Refining a nanobody against an archaeal Roadblock/LAMTOR2 protein

The target is a Roadblock/LAMTOR2 domain-containing protein from a Thermoprotei archaeon. Its binding site spans a helix near the N-terminus, a strand with its neighbouring loops, the start of another helix, and the C-terminal tail.

Target sequence: MSSRYDQMKETLLKLIKDNPHIDFAEIVSTDGLPIISSIDSPEEESKIAAMAAAISGVAERFATELKKGKIDQVSLFADNGGVIIVSITPEAYLAVTFTAGAKLGLILHDINMTRRKLSEFMS

Starting nanobody: QVQLVETGGGLVQAGGSLRLSCAASGRIEDILVMAWFRQAPGTEREFVALIAGDGRTHYADSVKGRFVISRDNDKNMAYLQMNSLKSEDTAIYYCGAFVLVPSSGGKKGKLKHYWGQGTQVTVSS

Predicted structure:
């Protein structure tokens, strides 16, 4: 029987497999630690985790200051792709990066299905 | 409840080695990550090293090449082998873990973050 860790990693790998434009997917602690990653590149895993937590922390402060409540999603769109960060639990995010040309509606659907499945493992 | 207990701290001369251990006990379904942090007086707590359930490791730049983290999943233990110690490594070392604890329904784990009490490492010149 696979461990819960293995089941969650398989869930991330399926997101990548089903979406050619998705580069990386990672479960990140709110403190910026890489919990589970779709790739084996320690430097990139740590950089993405730290940046995802930093961006989300600033977003939380902004939302709180403007009285908008808890952040559910942060999205960055740039010339050559983007980053989507969604909350899984109060202690963890799913961070996903994608290349230019991604069909955002499709990847967002799959990202949301993935976070729901991960949440079932974690809550 | 889950408890983390660090052991292996102490006084060591610069250039020496020390091995820290962290034991996790209690109701544990799975440990996703075990990590070491450290804090010297007057500083913020600093990430040192992390090991995931599949054996993947991450290190702070300040310890790369000198420290080695490992874990024994069967015993819920993590180890930090600290080599070539410097006076800058003097700190209280804390074990942390992201743990899935069983829920009352018995079907899903609940993610919790636990810290140990810390163990002092002092490197003398």
């Amino acid at each position: 029987m696979s461990s819960r860790y293995d089941q969650m990693k398989e869930t991330l790998l399926k997101l990548i497999k089903d979406n050619p434009h998705i580069d990386f997917a990672e479960i990140v602690s709110t403190d910026g630690l890489p919990i589970i990653s779709s790739i084996d590149s320690p430097e990139e895993e740590s950089k993405i985790a730290a940046m995802a937590a930093a961006i989300s922390g600033v977003a939380e402060r902004f939302a709180t200051e403007l009285k908008k409540g808890k952040i559910d999603q942060v999205s960055l769109f740039a010339d050559n792709g983007g980053v989507i960060i969604v909350s899984i639990t109060p202690e963890a995010y799913l961070a996903v990066t994608f290349t230019a040309g991604a069909k955002l509606g499709l990847i967002l659907h799959d990202i949301n299905m993935t976070r729901r499945k991960l949440s079932e493992f974690m809550s | 409840q889950v408890q983390l207990v660090e052991t292996g701290g102490g006084l060591v001369q610069a250039g020496g080695s020390l091995r820290l251990s962290c034991a996790a006990s209690g109701r544990i379904e799975d440990i996703l990550v075990m990590a070491w942090f450290r804090q010297a007086p007057g500083t913020e707590r600093e990430f040192v090293a992390l090991i995931a359930g599949d054996g993947r490791t991450h290190y702070a730049d300040s310890v790369k090449g000198r420290f080695v983290i490992s874990r024994d999943n069967d015993k819920n233990m993590a180890y930090l082998q600290m080599n070539s110690l410097k006076s800058e490594d003097t700190a209280i070392y804390y074990c942390g873990a992201f743990v899935l604890v069983p829920s009352s329904g018995g079907k899903k784990g609940k993610l919790k973050h636990y810290w140990g009490q810390g163990t002092q490492v002092t490197v003398s010149s």

Residues are numbered sequentially along each chain, without an antibody numbering scheme. All structures and binding outcomes here come from computation, and none has been measured. Each trial alters the reference, meaning the best design so far, and its swaps are carried forward only if predicted binding improves.

Problem: Does R to Y at position 56, in CDR2, strengthen or weaken the complex?

Solution: It is predicted to weaken it greatly. The binder's R56 forms salt bridges with target D40 and E45, though it also lies near the positive K9. With tyrosine, the model cannot place the nanobody reliably. A bulky ring may suit this charged patch poorly, but there are no trustworthy new contacts to confirm that.

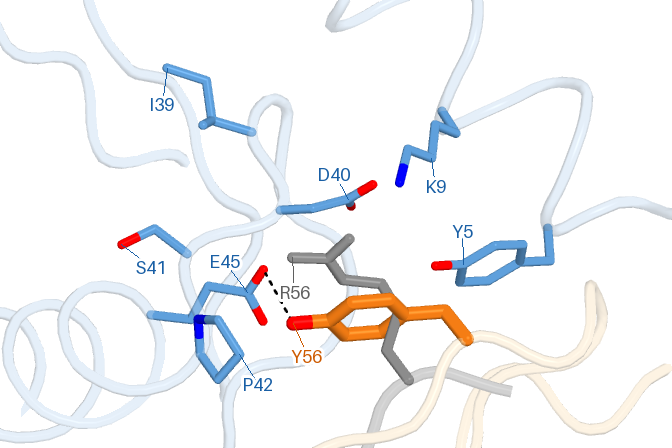
R to Y at position 56 near target K9, D40 and E45, with the old side chain gray, the new one orange and target residues blue. Throughout, dashed lines are the polar contacts of just the one model drawn; the description keeps to bonds found in a majority of the models.

Problem: How does a variant with A to T at position 52 and G to R at position 53, both in CDR2, rank against the reference?

Solution: Above it in predicted binding, so it becomes the reference. Binder A52 rests against target Y5, whereas T52 only grazes target P34 and I35. Meanwhile R53 lies against Y5, which glycine hardly reached. Elsewhere, binder D30 loses its hydrogen bonds to the backbone of target R4 and Y5, and binder L32 loses touch with target M8. Arginine's long chain may cover the tyrosine usefully, but this trial cannot separate the swaps.

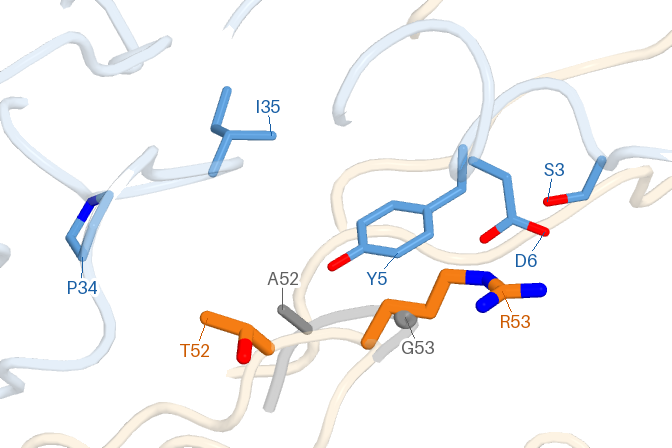
A to T at position 52 and G to R at position 53, beside target Y5, P34 and I35.

Problem: Suppose L to E at position 32, in CDR1, and R to I at position 53 are introduced together. What happens to binding?

Solution: It would probably weaken sharply. In the reference, binder L32 sits against target Y5 and I35, and binder R53 against Y5. The variant has no dependable binding pose. Putting a charge on that hydrophobic surface could be costly, as could shortening residue 53, and either or both may be responsible.

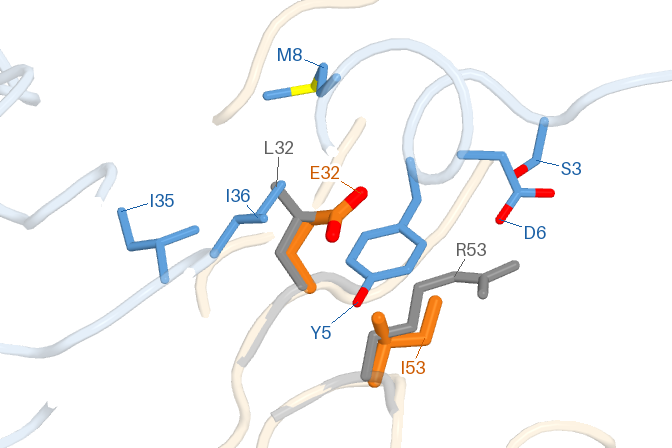
L to E at position 32 and R to I at position 53, laid onto the earlier design's pose near target Y5, M8 and I35.

Problem: Does G to P at position 109, in CDR3, reduce the binder's hold on the target?

Solution: No, the modelled hold becomes firmer, and this is the new reference. Proline gives up glycine's backbone hydrogen bond to target R4 and nestles against that residue instead, keeping the backbone bond with target S123. Binder L100 gains contact with target M122, binder L32 regains target M8, and binder K108 bonds to the backbone of target S119, although binder L111 loses its backbone bond with M122. Proline restricts backbone motion, so it may steady the loop in a useful shape.

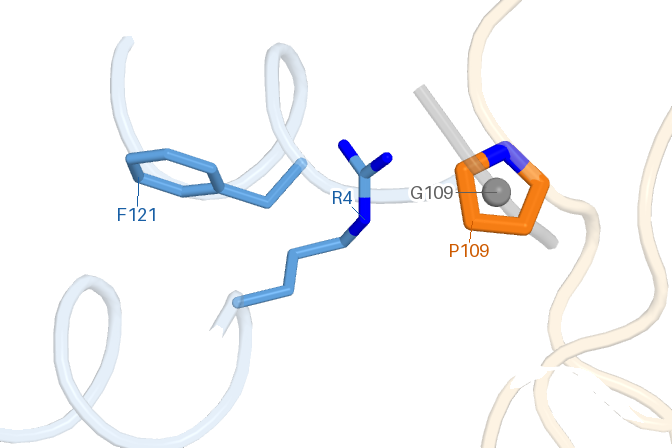
G to P at position 109, with target R4 and F121.

Problem: Judge L to V at position 100, in CDR3: does binding drop?

Solution: Yes, predicted binding drops steeply. Binder L100 touches both R4 and M122, at opposite ends of the target's chain. With valine, the model finds no convincing arrangement for the complex. Valine is shorter and branches closer to the backbone, so it plausibly cannot fill the same space.

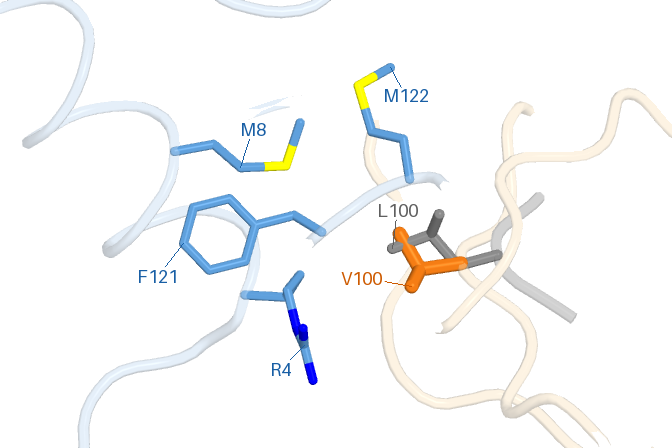
L to V at position 100, among target R4, M8, F121 and M122.

Problem: Is D to E at position 30, in CDR1, harmful or helpful to the complex?

Solution: Helpful, the model predicts, and the swap joins the reference. Binder D30 now only brushes target Y5. E30 hydrogen-bonds to target S3 and the backbone of R4 and Y5, and also leans on R4. Binder E29, T52 and F98 gain contacts with target R4, Y5 and L33, respectively. The first turn of a helix exposes backbone NH groups that welcome a negative charge, and glutamate's extra carbon probably brings it within reach.

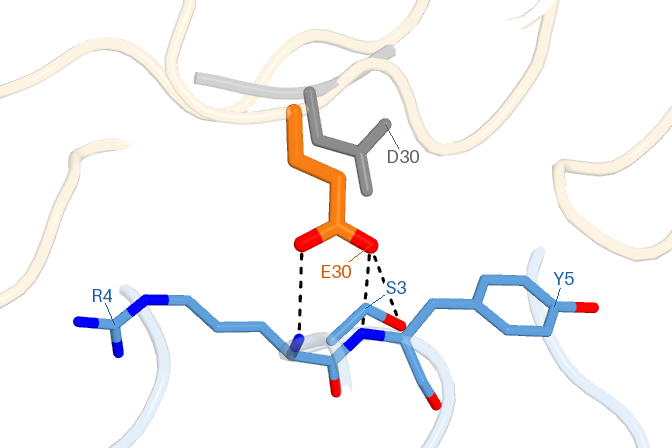
D to E at position 30, beside target S3, R4 and Y5.

Problem: Do L to I at position 32 and R to K at position 56 together strengthen or weaken the complex?

Solution: They are predicted to weaken it. Binder I32 keeps leucine's contacts with target Y5 and I35 but misses M8. Binder K56 keeps the salt bridge to target E45 and adds a hydrogen bond to the backbone of I39, while losing the bridge to D40. Both swaps look conservative, yet each alters reach and shape, and the cost cannot be assigned to just one.

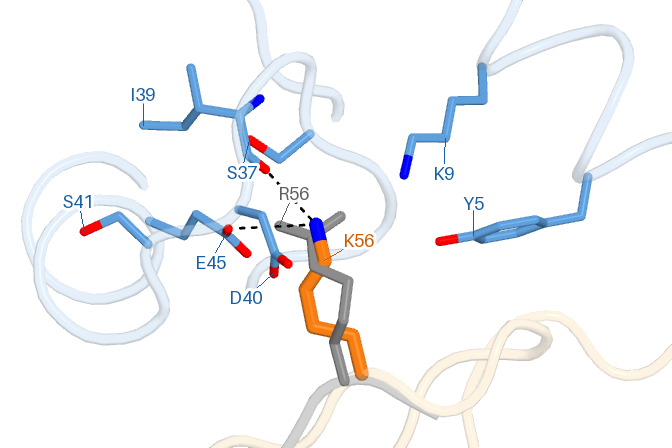
R to K at position 56, near target K9, I39, D40 and E45.

Problem: How does a variant with L to V at position 50, in CDR2, and R to K at position 56 rank against the reference?

Solution: Below it in predicted binding. Binder L50 touches target P34, and V50 touches both L33 and P34. This time binder K56 keeps the salt bridges to target D40 and E45. However, binder E30 stops leaning on target R4, and binder V33 loses target I35. A small shift across the interface may be the trouble, though neither swap is isolated.

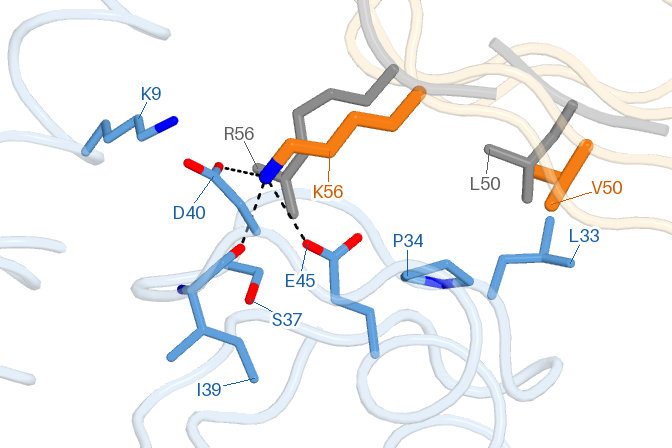
L to V at position 50 and R to K at position 56, with target L33, P34, D40 and E45.

Problem: Suppose T to W at position 52 is introduced. What happens to binding?

Solution: The prediction is little change at all, so threonine stays. Binder T52 touches only target Y5. Tryptophan also reaches P34, I35, P42 and E45, and hydrogen-bonds to the backbone of P34 and I35. But binder F47 loses target L33, and binder H58 loses target P34 and its bond to the backbone of P42. The large ring seems to gain its contacts at its neighbours' expense.

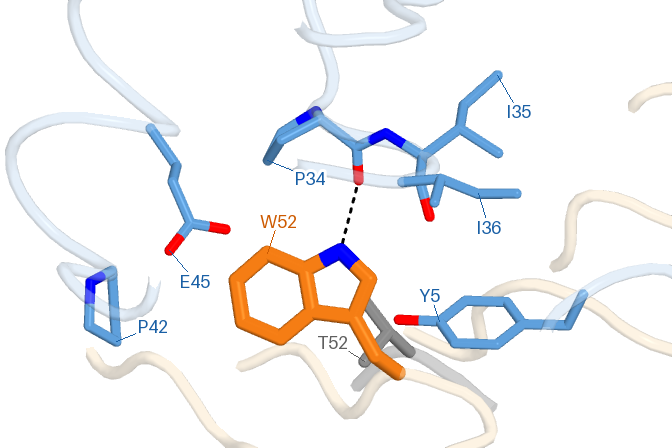
T to W at position 52, among target Y5, P34, I35, P42 and E45.

Problem: Does R to G at position 53 reduce the binder's hold on the target?

Solution: Yes, the computed hold is reduced. Binder R53 lies against target Y5, which glycine scarcely touches, and no other contacts change. This reversal isolates arginine's value in the current reference. It probably comes from covering the aromatic ring, though glycine's flexibility may also carry a cost.

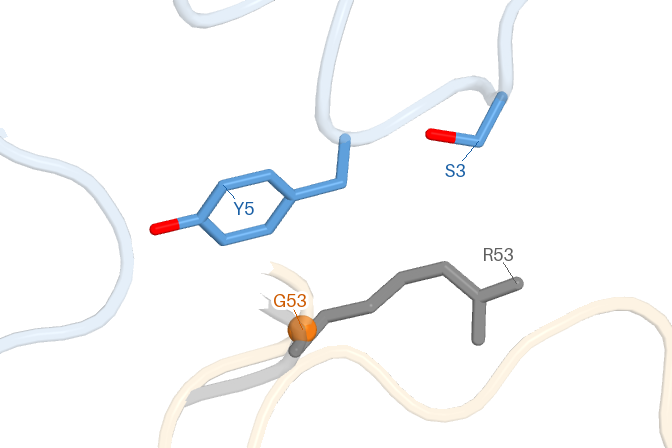
R to G at position 53, beside target S3 and Y5.

Problem: Judge D to Y at position 54, in CDR2: does binding drop?

Solution: Yes, it is predicted to drop a long way. Binder D54 hydrogen-bonds to target Y5 and forms a salt bridge with K9. Tyrosine still touches Y5 and finds a hydrogen bond to target D6, but both original polar links disappear. A small acid appears much better matched to the tyrosine hydroxyl and lysine charge on this helix.

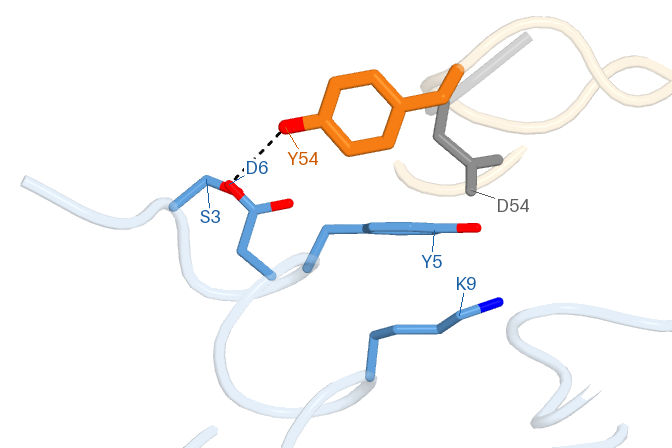
D to Y at position 54, near target Y5, D6 and K9.

Problem: Is L to I at position 50 harmful or helpful to the complex?

Solution: Harmful, according to the model. Binder L50 rests on target P34, while isoleucine touches target L33 instead. The two side chains are the same size and similarly hydrophobic, which suggests that the position of the branch matters here.

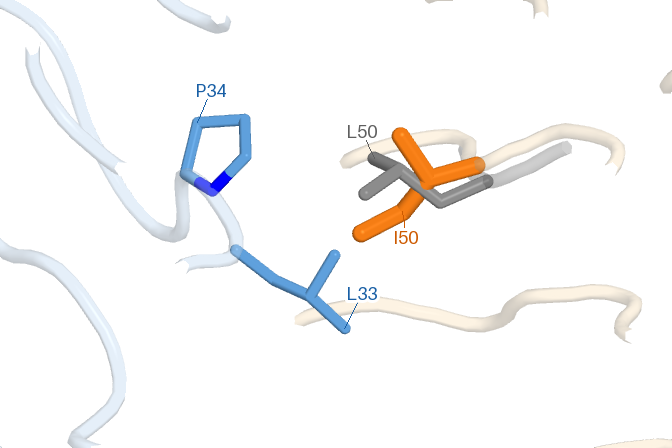
L to I at position 50, beside target L33 and P34.

Problem: Do R to W at position 56 and H to F at position 58, both in CDR2, strengthen or weaken the complex?

Solution: They weaken the modelled complex severely. Binder W56 touches target P34, P42 and E45 and hydrogen-bonds to E45, but arginine's salt bridges are gone. Binder H58 sits against those same residues and hydrogen-bonds to E45, S46 and the backbone of P42, whereas F58 merely touches S46. Phenylalanine lacks histidine's ring nitrogens, so the lost bonds are a plausible cause, but tryptophan's bulk may contribute too.

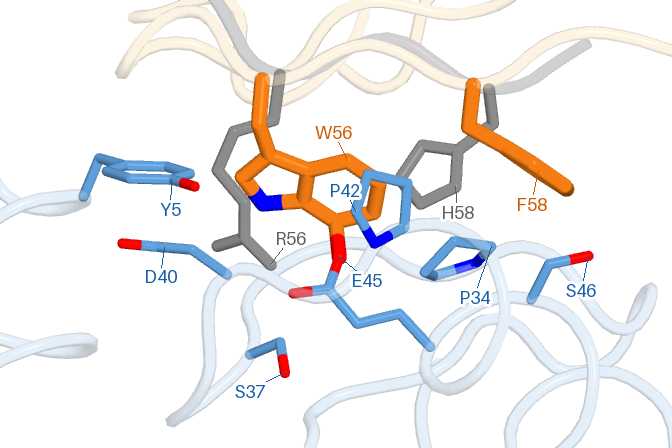
R to W at position 56 and H to F at position 58, near target P34, D40, P42, E45 and S46.

Problem: How does a variant with E to K at position 30 rank against the reference?

Solution: Far below it in predicted binding. Binder E30 accepts hydrogen bonds from target S3 and the backbone of R4 and Y5. With lysine, the nanobody's placement becomes uncertain. Lysine's charged tip cannot accept those bonds, and it is probably repelled by both R4 and the positive end of the helix.

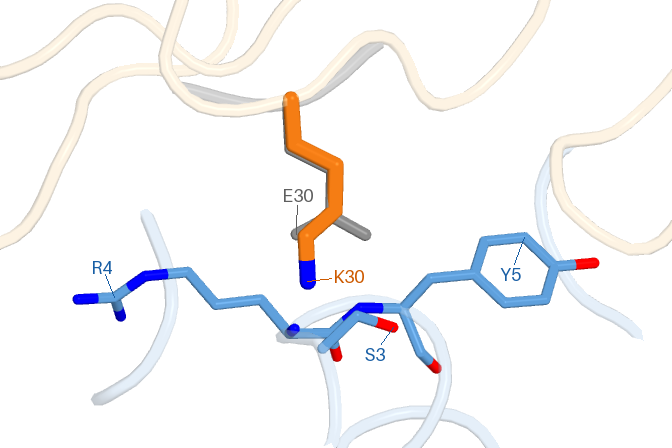
E to K at position 30, laid onto the earlier design's pose beside target S3, R4 and Y5.

Problem: Suppose L to Y at position 50 is introduced. What happens to binding?

Solution: It is expected to weaken. Tyrosine keeps leucine's contact with target P34, adds L33 and hydrogen-bonds to E45. Farther away, binder E30 loses its side-on contact with target R4 and its bond to the backbone of Y5, and binder V33 loses target I35. The ring may nudge the nanobody enough to loosen CDR1.

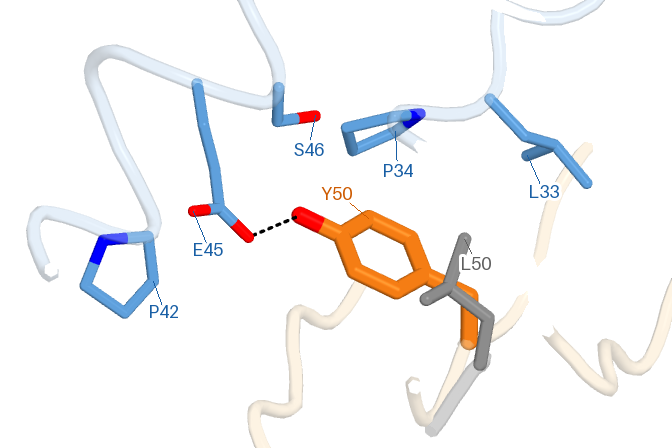
L to Y at position 50, with target L33, P34 and E45.

Problem: Does R to G at position 56 reduce the binder's hold on the target?

Solution: No, the predicted hold is about the same, and arginine stays. Glycine makes no lasting target contact, so the salt bridges to target D40 and E45 vanish, along with the unfavourable closeness to target K9. These effects may roughly cancel. The earlier losses with aromatic residues here are therefore unlikely to reflect missing salt bridges alone.

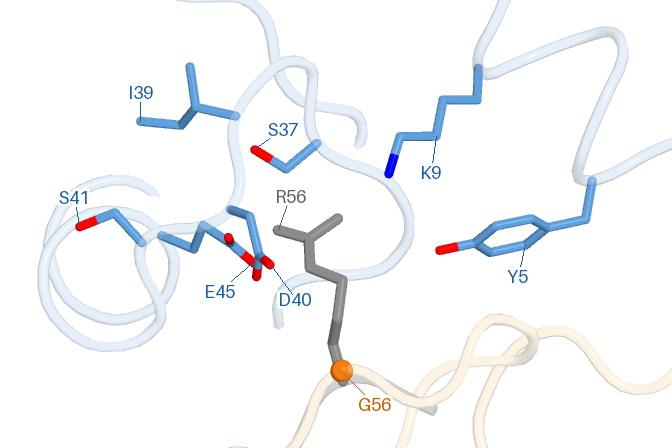
R to G at position 56, near target K9, D40 and E45.

Problem: Judge L to F at position 50: does binding drop?

Solution: Yes, computed binding falls heavily. Phenylalanine keeps leucine's contact with target P34 and adds S46, but binder H58 no longer rests on target P34 and P42, nor binder E30 on target R4. The ring probably crowds H58, and unlike tyrosine it offers no hydrogen bond in return.

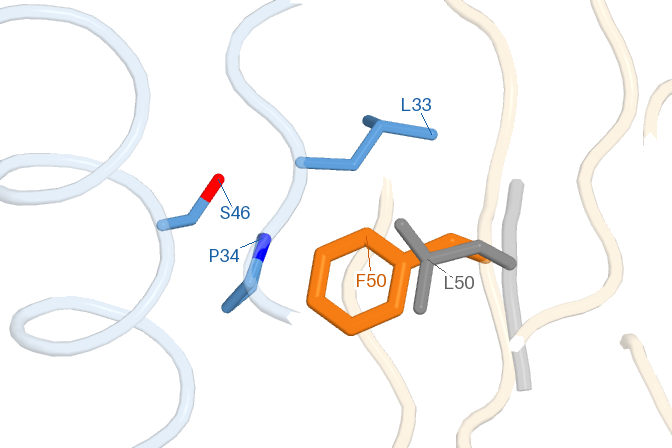
L to F at position 50, with target L33, P34 and S46.

The best design overall carries D to E at position 30, A to T at position 52, G to R at position 53 and G to P at position 109. It is predicted to bind far better than the starting nanobody, and the model is confident in its interface.

Final sequence: QVQLVETGGGLVQAGGSLRLSCAASGRIEEILVMAWFRQAPGTEREFVALITRDGRTHYADSVKGRFVISRDNDKNMAYLQMNSLKSEDTAIYYCGAFVLVPSSGGKKPKLKHYWGQGTQVTVSS

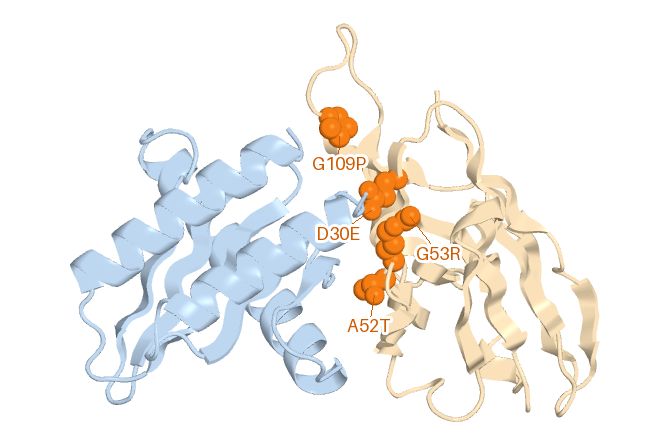
The whole final complex, with the target pale blue, the binder pale orange and side chains that differ from the start as orange spheres.

So what does this target want? Along its first helix, the predictions favor glutamate at binder position 30 to cap the exposed backbone, arginine at 53 against target Y5, and aspartate at 54 to meet Y5 and K9. In CDR3, they favor leucine at 100 between target R4 and M122, and proline at 109 beside R4. Around target P34, leucine at 50 beats every alternative tried.

The predictions also support keeping leucine at 32 against target Y5, M8 and I35, and histidine at 58 for its bonds to target E45 and S46, although both were changed only in paired swaps. Position 52 takes threonine or tryptophan about equally well, and 56 takes arginine or glycine. They argue against lysine at 30, valine at 100, branching next to the backbone at 50, and aromatic rings at 50, 54 or 56. Throughout, the model favors side chains that fit without disturbing their neighbours over those that simply touch more of the target.